The target was a calcium-binding protein from Chloroflexota.

Target sequence: MKPIPEDKAREERIGEITADANDIEEIMMGWFAYLDDSIVFPFEAECIEQEQISPLRKGEKVTALELLSEEDSRNDFFVLIEWSGRKMGVPLAQLKPLKVSKETKQAIEDWQYWKARGYEF

Starting minibinder sequence: MSLDLSPEELIRLGEAVMRALDGVPDPRARRSGYYALYRIFKARGMQDEAWAVLKAYARERRR

Here is the predicted structure of the unmutated complex.
Amino acid sequence: MKPIPEDKAREERIGEITADANDIEEIMMGWFAYLDDSIVFPFEAECIEQEQISPLRKGEKVTALELLSEEDSRNDFFVLIEWSGRKMGVPLAQLKPLKVSKETKQAIEDWQYWKARGYEF
Amino acid sequence: MSLDLSPEELIRLGEAVMRALDGVPDPRARRSGYYALYRIFKARGMQDEAWAVLKAYARERRR
């Protein structure tokens, strides 16, 4: 358990993202719409956190290519990456975007915040 | 009584519903329509169609 401090601006955006959602699928659909609208692919990224379902280690550089369907994981968002000439899906939350617009950076950080807060959909 | 639609019938229904939703002024009502379509396609194992609905919802949300 590792609660992070509440961020009022992120909480306000999350309120808008999840507005009118009545269950976990509707919350997921709101998040998808926000991420799809705000993230510009492709982008360069660096792995910042190791995940059991991902082979990436901290510091590894990848190119994120596109947002993947929610069905590929347990209430998580994955992105297709290119890494050492290979393509695979990894959790969006483990990637720090490099040299991206403010909007793309904010969206990814908002998702990382959601995960770090322990929220579920 | 069983009223299961064929996959083709369901796809045609979903397209018609999404076209109708373009004309619905209330954003809550539009969102509810997309939510329902997504669930229907997911429940039927029609993953490509569910994905298409999700992409359409994302575009609608930008309005």

All the structures and binding effects we'll discuss were computed, and none was measured in an experiment.

## Variant 1: Trp51Leu and Arg61Tyr

Let's take the starting design as our reference, meaning the best binder so far. Making Trp51Leu and Arg61Tyr in its third helix lowered predicted affinity. Trp51 had rested against the target's Phe32, Leu68 and Ser69, while Arg61 had touched target Ala33 and hydrogen-bonded to the backbone of Glu16 and Ile17. The variant could not be placed reliably, and either replacement might have been responsible.

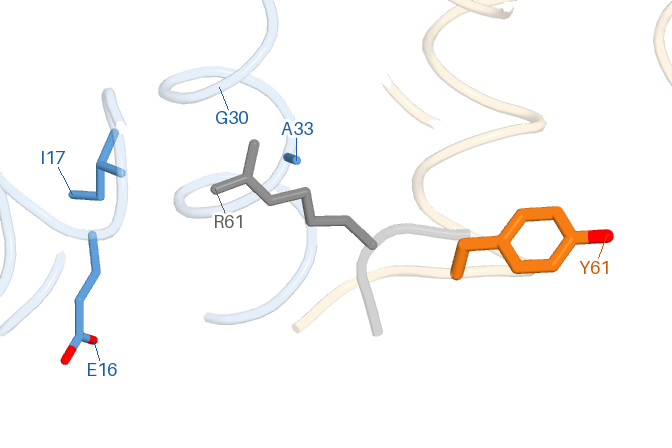
Arg61Tyr overlaid on the reference pose, with the old side chain gray, the new one orange, and target Glu16, Ile17, Gly30 and Ala33 blue. These views use one predicted model apiece and draw its polar contacts as dashes; the text goes by what most predictions agree on, which may be fewer bonds.

## Variant 2: Tyr38Leu and Tyr57Trp

Tyr38Leu in helix 2, together with Tyr57Trp in helix 3, was predicted to be harmful. Both tyrosines had leaned on the target's Met29, and Tyr38 had also met Glu25 and Met28 and hydrogen-bonded to Glu70. No trustworthy complex emerged, but changing side-chain shapes around that methionine may have spoiled the fit.

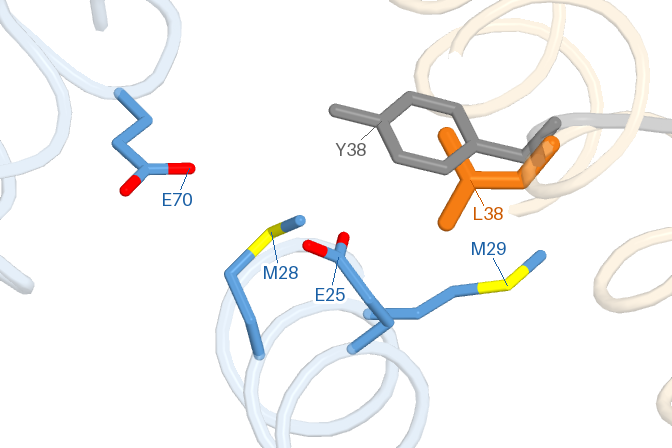
Tyr38Leu beside target Glu25, Met28, Met29 and Glu70.

## Variant 3: Tyr35Arg

With Tyr35Arg in helix 2, predicted affinity hardly moved. Like the tyrosine, the arginine lay against target Glu26 and Met29, and it added salt bridges to Asp23 and Glu26. However, the binder's Arg39 lost its own hold on target Glu26, so the new pairing may have been largely an exchange. The reference stayed.

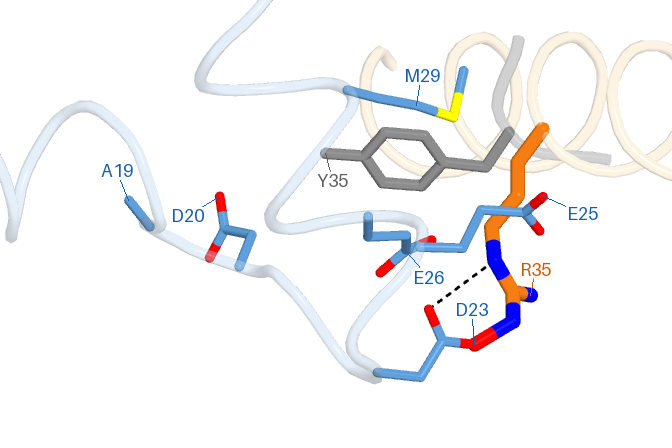
Tyr35Arg among target Asp20, Asp23, Glu25, Glu26 and Met29.

## Variant 4: Tyr35Glu and Arg61Lys

The pair Tyr35Glu and Arg61Lys was predicted to be harmless, with no gain to carry forward. Glu35 kept the packing against target Glu26 and Met29 but brought negative charge near Asp23 and Glu26. Lys61 lost the backbone hydrogen bonds and only grazed target Ala33.

Why was there no clear penalty? Perhaps the binder's Arg31 compensated: it traded its salt bridge with target Asp20 for one with Glu26, and bonded to the backbone of Ala19 and Asp20.

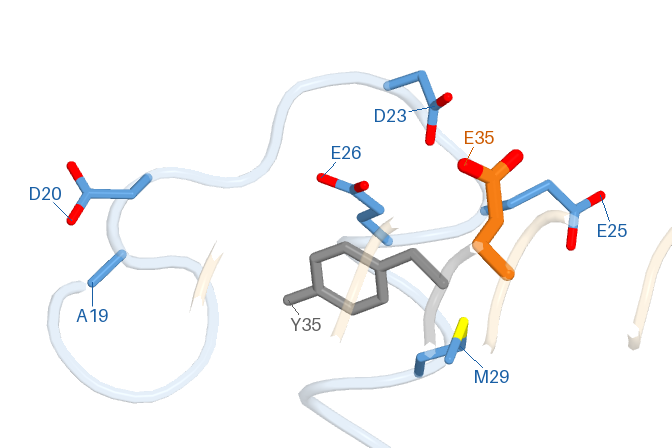
Tyr35Glu among target Ala19, Asp20, Asp23, Glu26 and Met29.

## Variant 5: Lys55Ser

Lys55Ser, in helix 3, made predicted affinity fall. Lysine offers a hydrocarbon stem and a charged tip, and here it had both lain against target Phe32 and paired with Asp36. Serine is short and neutral, so it probably did neither job, although the variant's placement was uncertain.

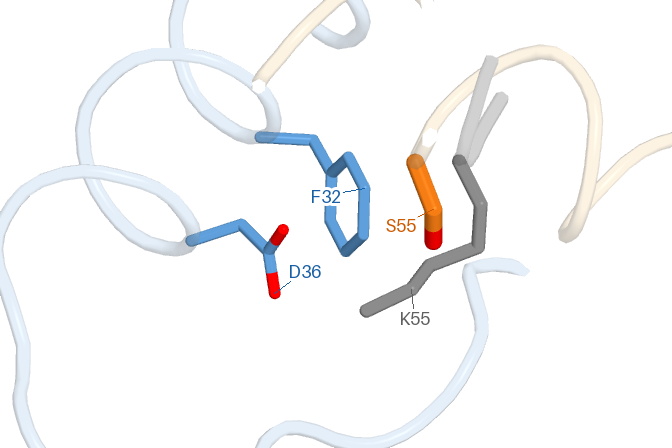
Lys55Ser facing target Phe32 and Asp36.

## Variant 6: Tyr57Gln

After Tyr57Gln, predicted affinity was far lower. The tyrosine had covered the target's Met29 and Ala33, and without it no dependable binding arrangement appeared. A flexible, polar amide was presumably a poor substitute for a broad ring on this nonpolar patch.

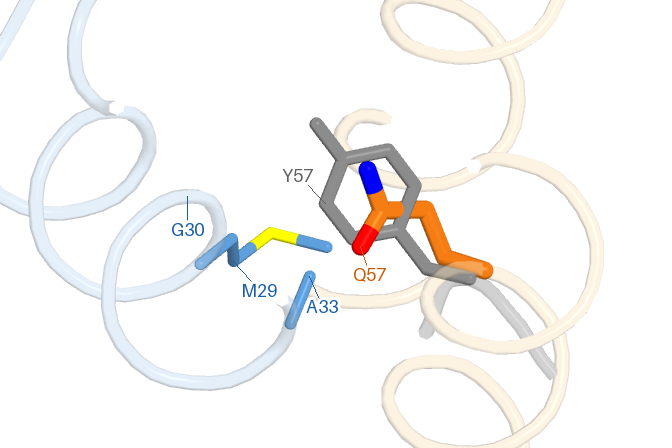
Tyr57Gln superimposed on the reference pose, near target Met29, Gly30 and Ala33.

## Variant 7: Arg39Val and Arg62Phe

Combining Arg39Val in helix 2 with Arg62Phe in helix 3 was predicted to be harmful. Arg39 had formed salt bridges with target Asp23, Glu25 and Glu26, and Arg62 with Asp37. Hydrophobic side chains cannot supply those charge pairs, which suggests a cause, but the new contacts were unresolved and we cannot separate the two effects.

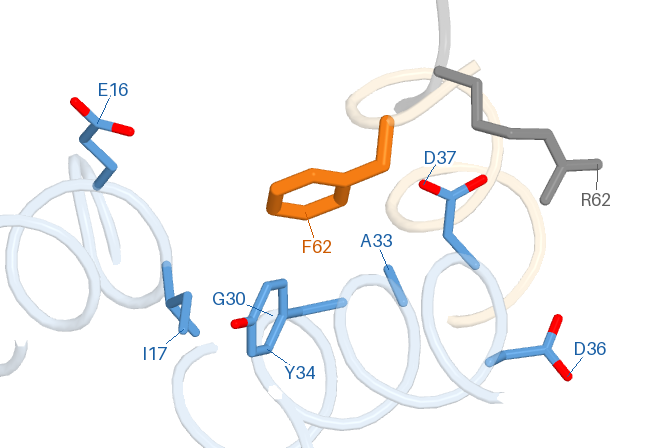
Arg62Phe with nearby target residues, including Ala33, Tyr34, Asp36 and Asp37.

## Variant 8: Arg31Asn and Tyr57Met

When Arg31Asn in helix 2 accompanied Tyr57Met, predicted affinity fell steeply. The binder gave up both the charge that had paired with target Asp20 and the ring over Met29 and Ala33, and it found no convincing position. The result echoed Tyr57Gln, though the asparagine could have contributed too.

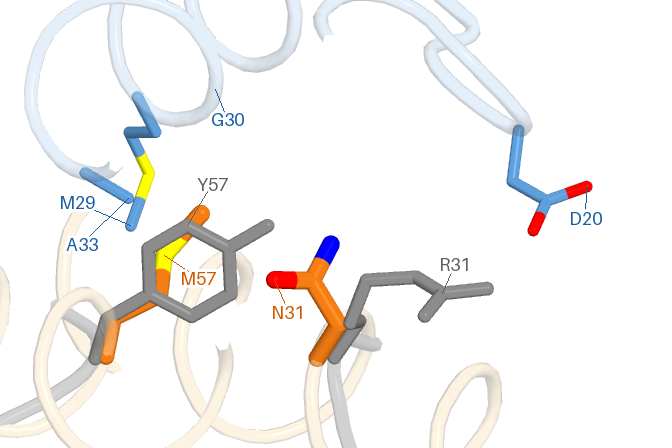
Tyr57Met and Arg31Asn laid onto the reference pose, with target Asp20, Met29, Gly30 and Ala33.

## Variant 9: Tyr57Val

Tyr57Val on its own gave lower predicted affinity. The drop was milder than with glutamine, as might be expected for a nonpolar residue opposite target Met29 and Ala33. With no reliable structure, we can only infer that hydrophobicity was insufficient and that tyrosine's reach and shape mattered as well.

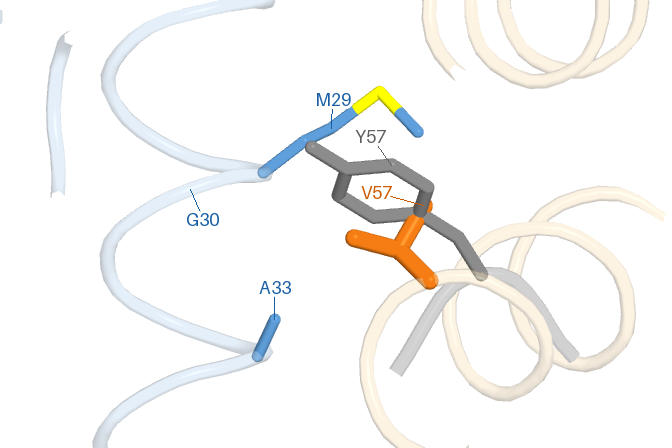
Tyr57Val overlaid on the reference pose, opposite target Met29, Gly30 and Ala33.

## Variant 10: Gln47Ala and Lys55Ala

Two helix 3 replacements, Gln47Ala and Lys55Ala, were together predicted to be harmful. Gln47 had touched target Glu71, and Lys55 had engaged Phe32 and Asp36. Where the trimmed binder would sit was unclear. Recall that shortening Lys55 alone had already been costly, so this told us little about Gln47.

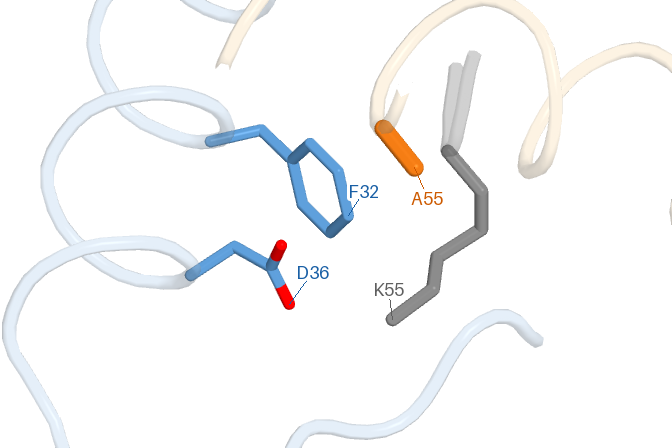
Lys55Ala beside target Phe32 and Asp36.

## Variant 11: Arg28Asp and Arg39Asp

With Arg28Asp and Arg39Asp in helix 2, predicted affinity fell. Arg28 had paired with target Asp20, and Arg39 with the cluster of Asp23, Glu25 and Glu26. Reversing both charges plausibly turned attraction into repulsion, although the modelled complex was too uncertain to show it.

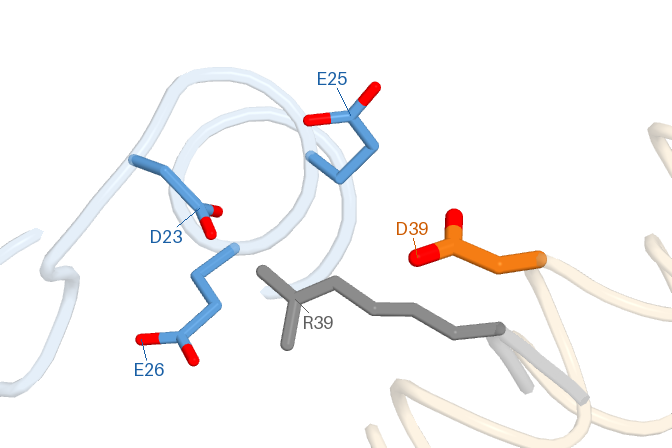
Arg39Asp facing target Asp23, Glu25 and Glu26.

## Variant 12: Arg31His and Tyr38Phe

With Arg31His and Tyr38Phe in helix 2, predicted affinity rose sharply. In place of arginine's salt bridge, His31 nestled against target Asp20 and hydrogen-bonded to it, and the binder's Tyr35 gained a hydrogen bond to the same aspartate. Phe38 lost the bond to target Glu70 but stayed against Glu25, Met28 and Met29, suggesting that the ring mattered more than the hydroxyl.

A closer fit around target Asp20 may explain the gain, but neither replacement was tried alone. Both were carried into the new reference.

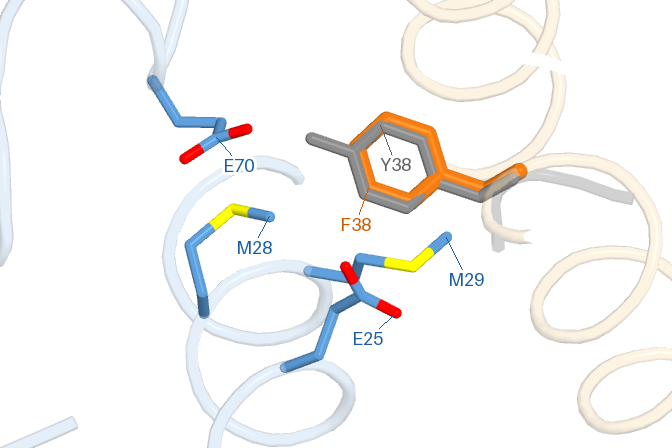
Tyr38Phe beside target Glu25, Met28, Met29 and Glu70.

## Variant 13: His31Lys and Arg62Asn

His31Lys plus Arg62Asn was predicted to be very harmful. Lys31 bonded to the backbone of target Ala19 instead of engaging Asp20, and the binder's Tyr35 lost its bond to that aspartate too. Asn62 merely brushed target Asp37, where arginine had made a salt bridge. Either site, or both, could account for the drop.

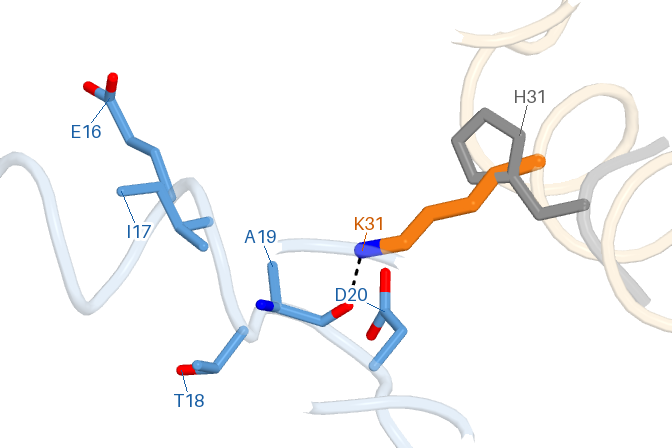
His31Lys alongside the target stretch from Glu16 to Asp20.

## Variant 14: Ser32Arg

Ser32Arg, in helix 2, was predicted to be helpful. The serine had made no lasting contact, whereas arginine reached the backbone of target Asp20 with a hydrogen bond and formed a salt bridge with Glu26. Length and positive charge apparently brought an idle position into the interface without displacing its neighbours. This variant became the reference.

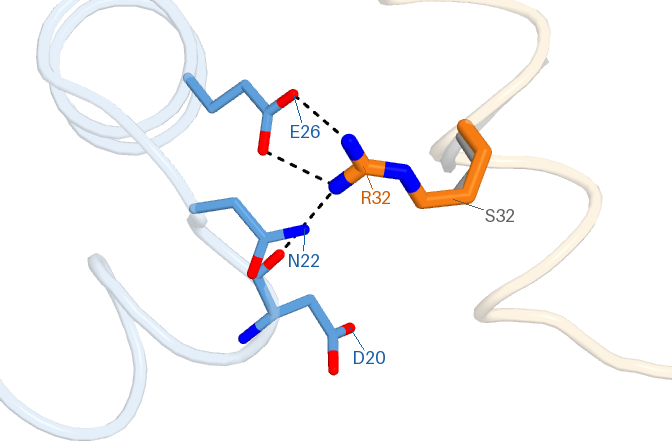
Ser32Arg near target Asp20, Asn22 and Glu26.

## Variant 15: Arg28Glu and Arg61Asn

Arg28Glu and Arg61Asn together left predicted affinity much lower. Arg28 had rested on target Asp20, while Arg61 had touched Ala33 and bonded to the Glu16 backbone. No credible placement remained. Glutamate may have repelled the aspartate, and asparagine lacked the length and charge that lysine had preserved at binder position 61.

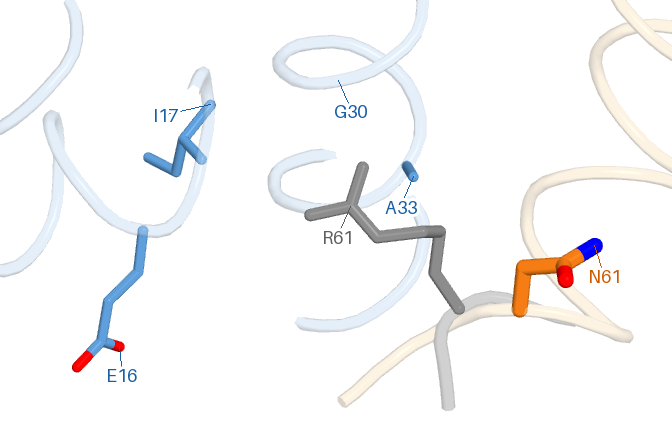
Arg61Asn with target Glu16, Ile17, Gly30 and Ala33.

## Variant 16: Arg28Lys

Following Arg28Lys, predicted affinity was essentially unchanged. Lysine leaned on target Asp20 as arginine had, although the binder's Arg39 lost its packing against Glu26. Either long, positive side chain seemed adequate here, and the reference kept Arg28.

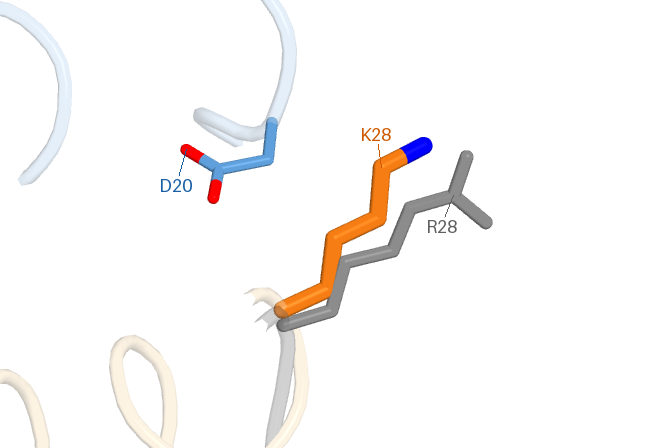
Arg28Lys next to target Asp20.

## Variant 17: Tyr34Phe and Arg39Lys

Tyr34Phe with Arg39Lys, both in helix 2, gave higher predicted affinity, and both were kept. Phe34, like the tyrosine, only skimmed target Met29. Lys39 retained the salt bridges to target Asp23 and Glu26 but not to Glu25, which now lay against the binder's Lys42 rather than its Phe38. These contacts did not clearly explain the gain or reveal which replacement produced it.

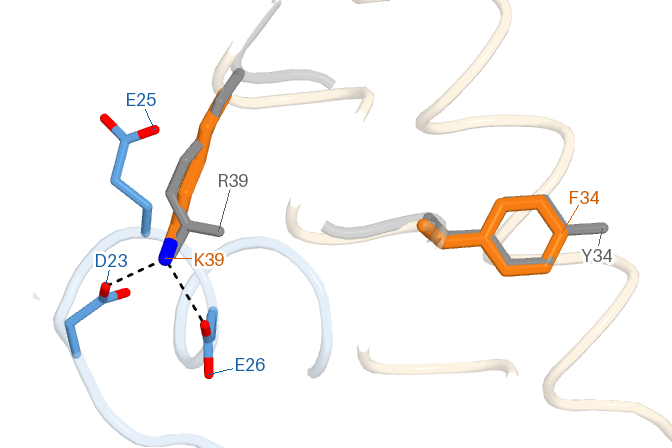
Arg39Lys and Tyr34Phe with target Asp23, Glu25 and Glu26.

## What this target asked of a binder

That last variant was the best overall, with far higher predicted affinity than the start. It carried Arg31His, Ser32Arg, Tyr34Phe, Tyr38Phe and Arg39Lys.

Final sequence: MSLDLSPEELIRLGEAVMRALDGVPDPRARHRGFYALFKIFKARGMQDEAWAVLKAYARERRR

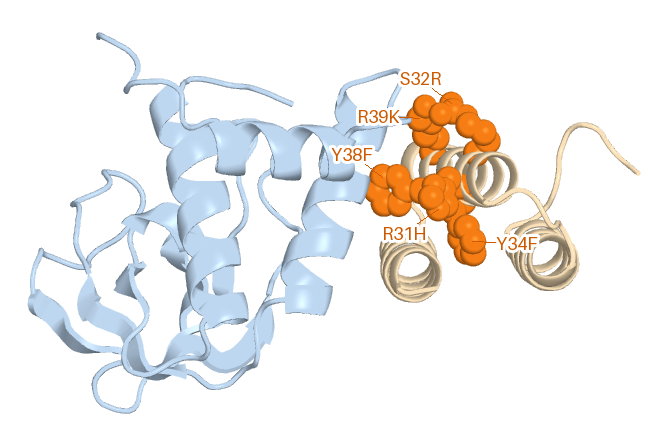
The whole final complex, with the target pale blue, the binder pale orange and the side chains that differ from the start as orange spheres.

So what did the predictions favor? First, nonpolar cover for the target's Met28, Met29, Phe32 and Ala33, supplied by the binder's aromatic Tyr35, Phe38, Trp51 and Tyr57, along with Leu54 and Ala58. The evidence was clearest for keeping Tyr57, whereas position 35 had tolerated charged residues in the starting design.

Second, they favored partners for the surrounding acids. On binder helix 2, His31 and Tyr35 hydrogen-bonded to target Asp20, while the positive Arg32, Lys39 and Lys42 served the cluster of Asp23, Glu25 and Glu26. On helix 3, the long, positive Lys55 and Arg62 met the target's Asp36 and Asp37 region, and Arg61 reached the Glu16 backbone.

The predictions argued against removing the binder's ring at 57 or shortening Lys55. Less directly, because these replacements came in pairs, they disfavored acids at 28 and 39, leucine at 38 and 51, asparagine or lysine at 31, and loss of positive charge at 39, 61 and 62.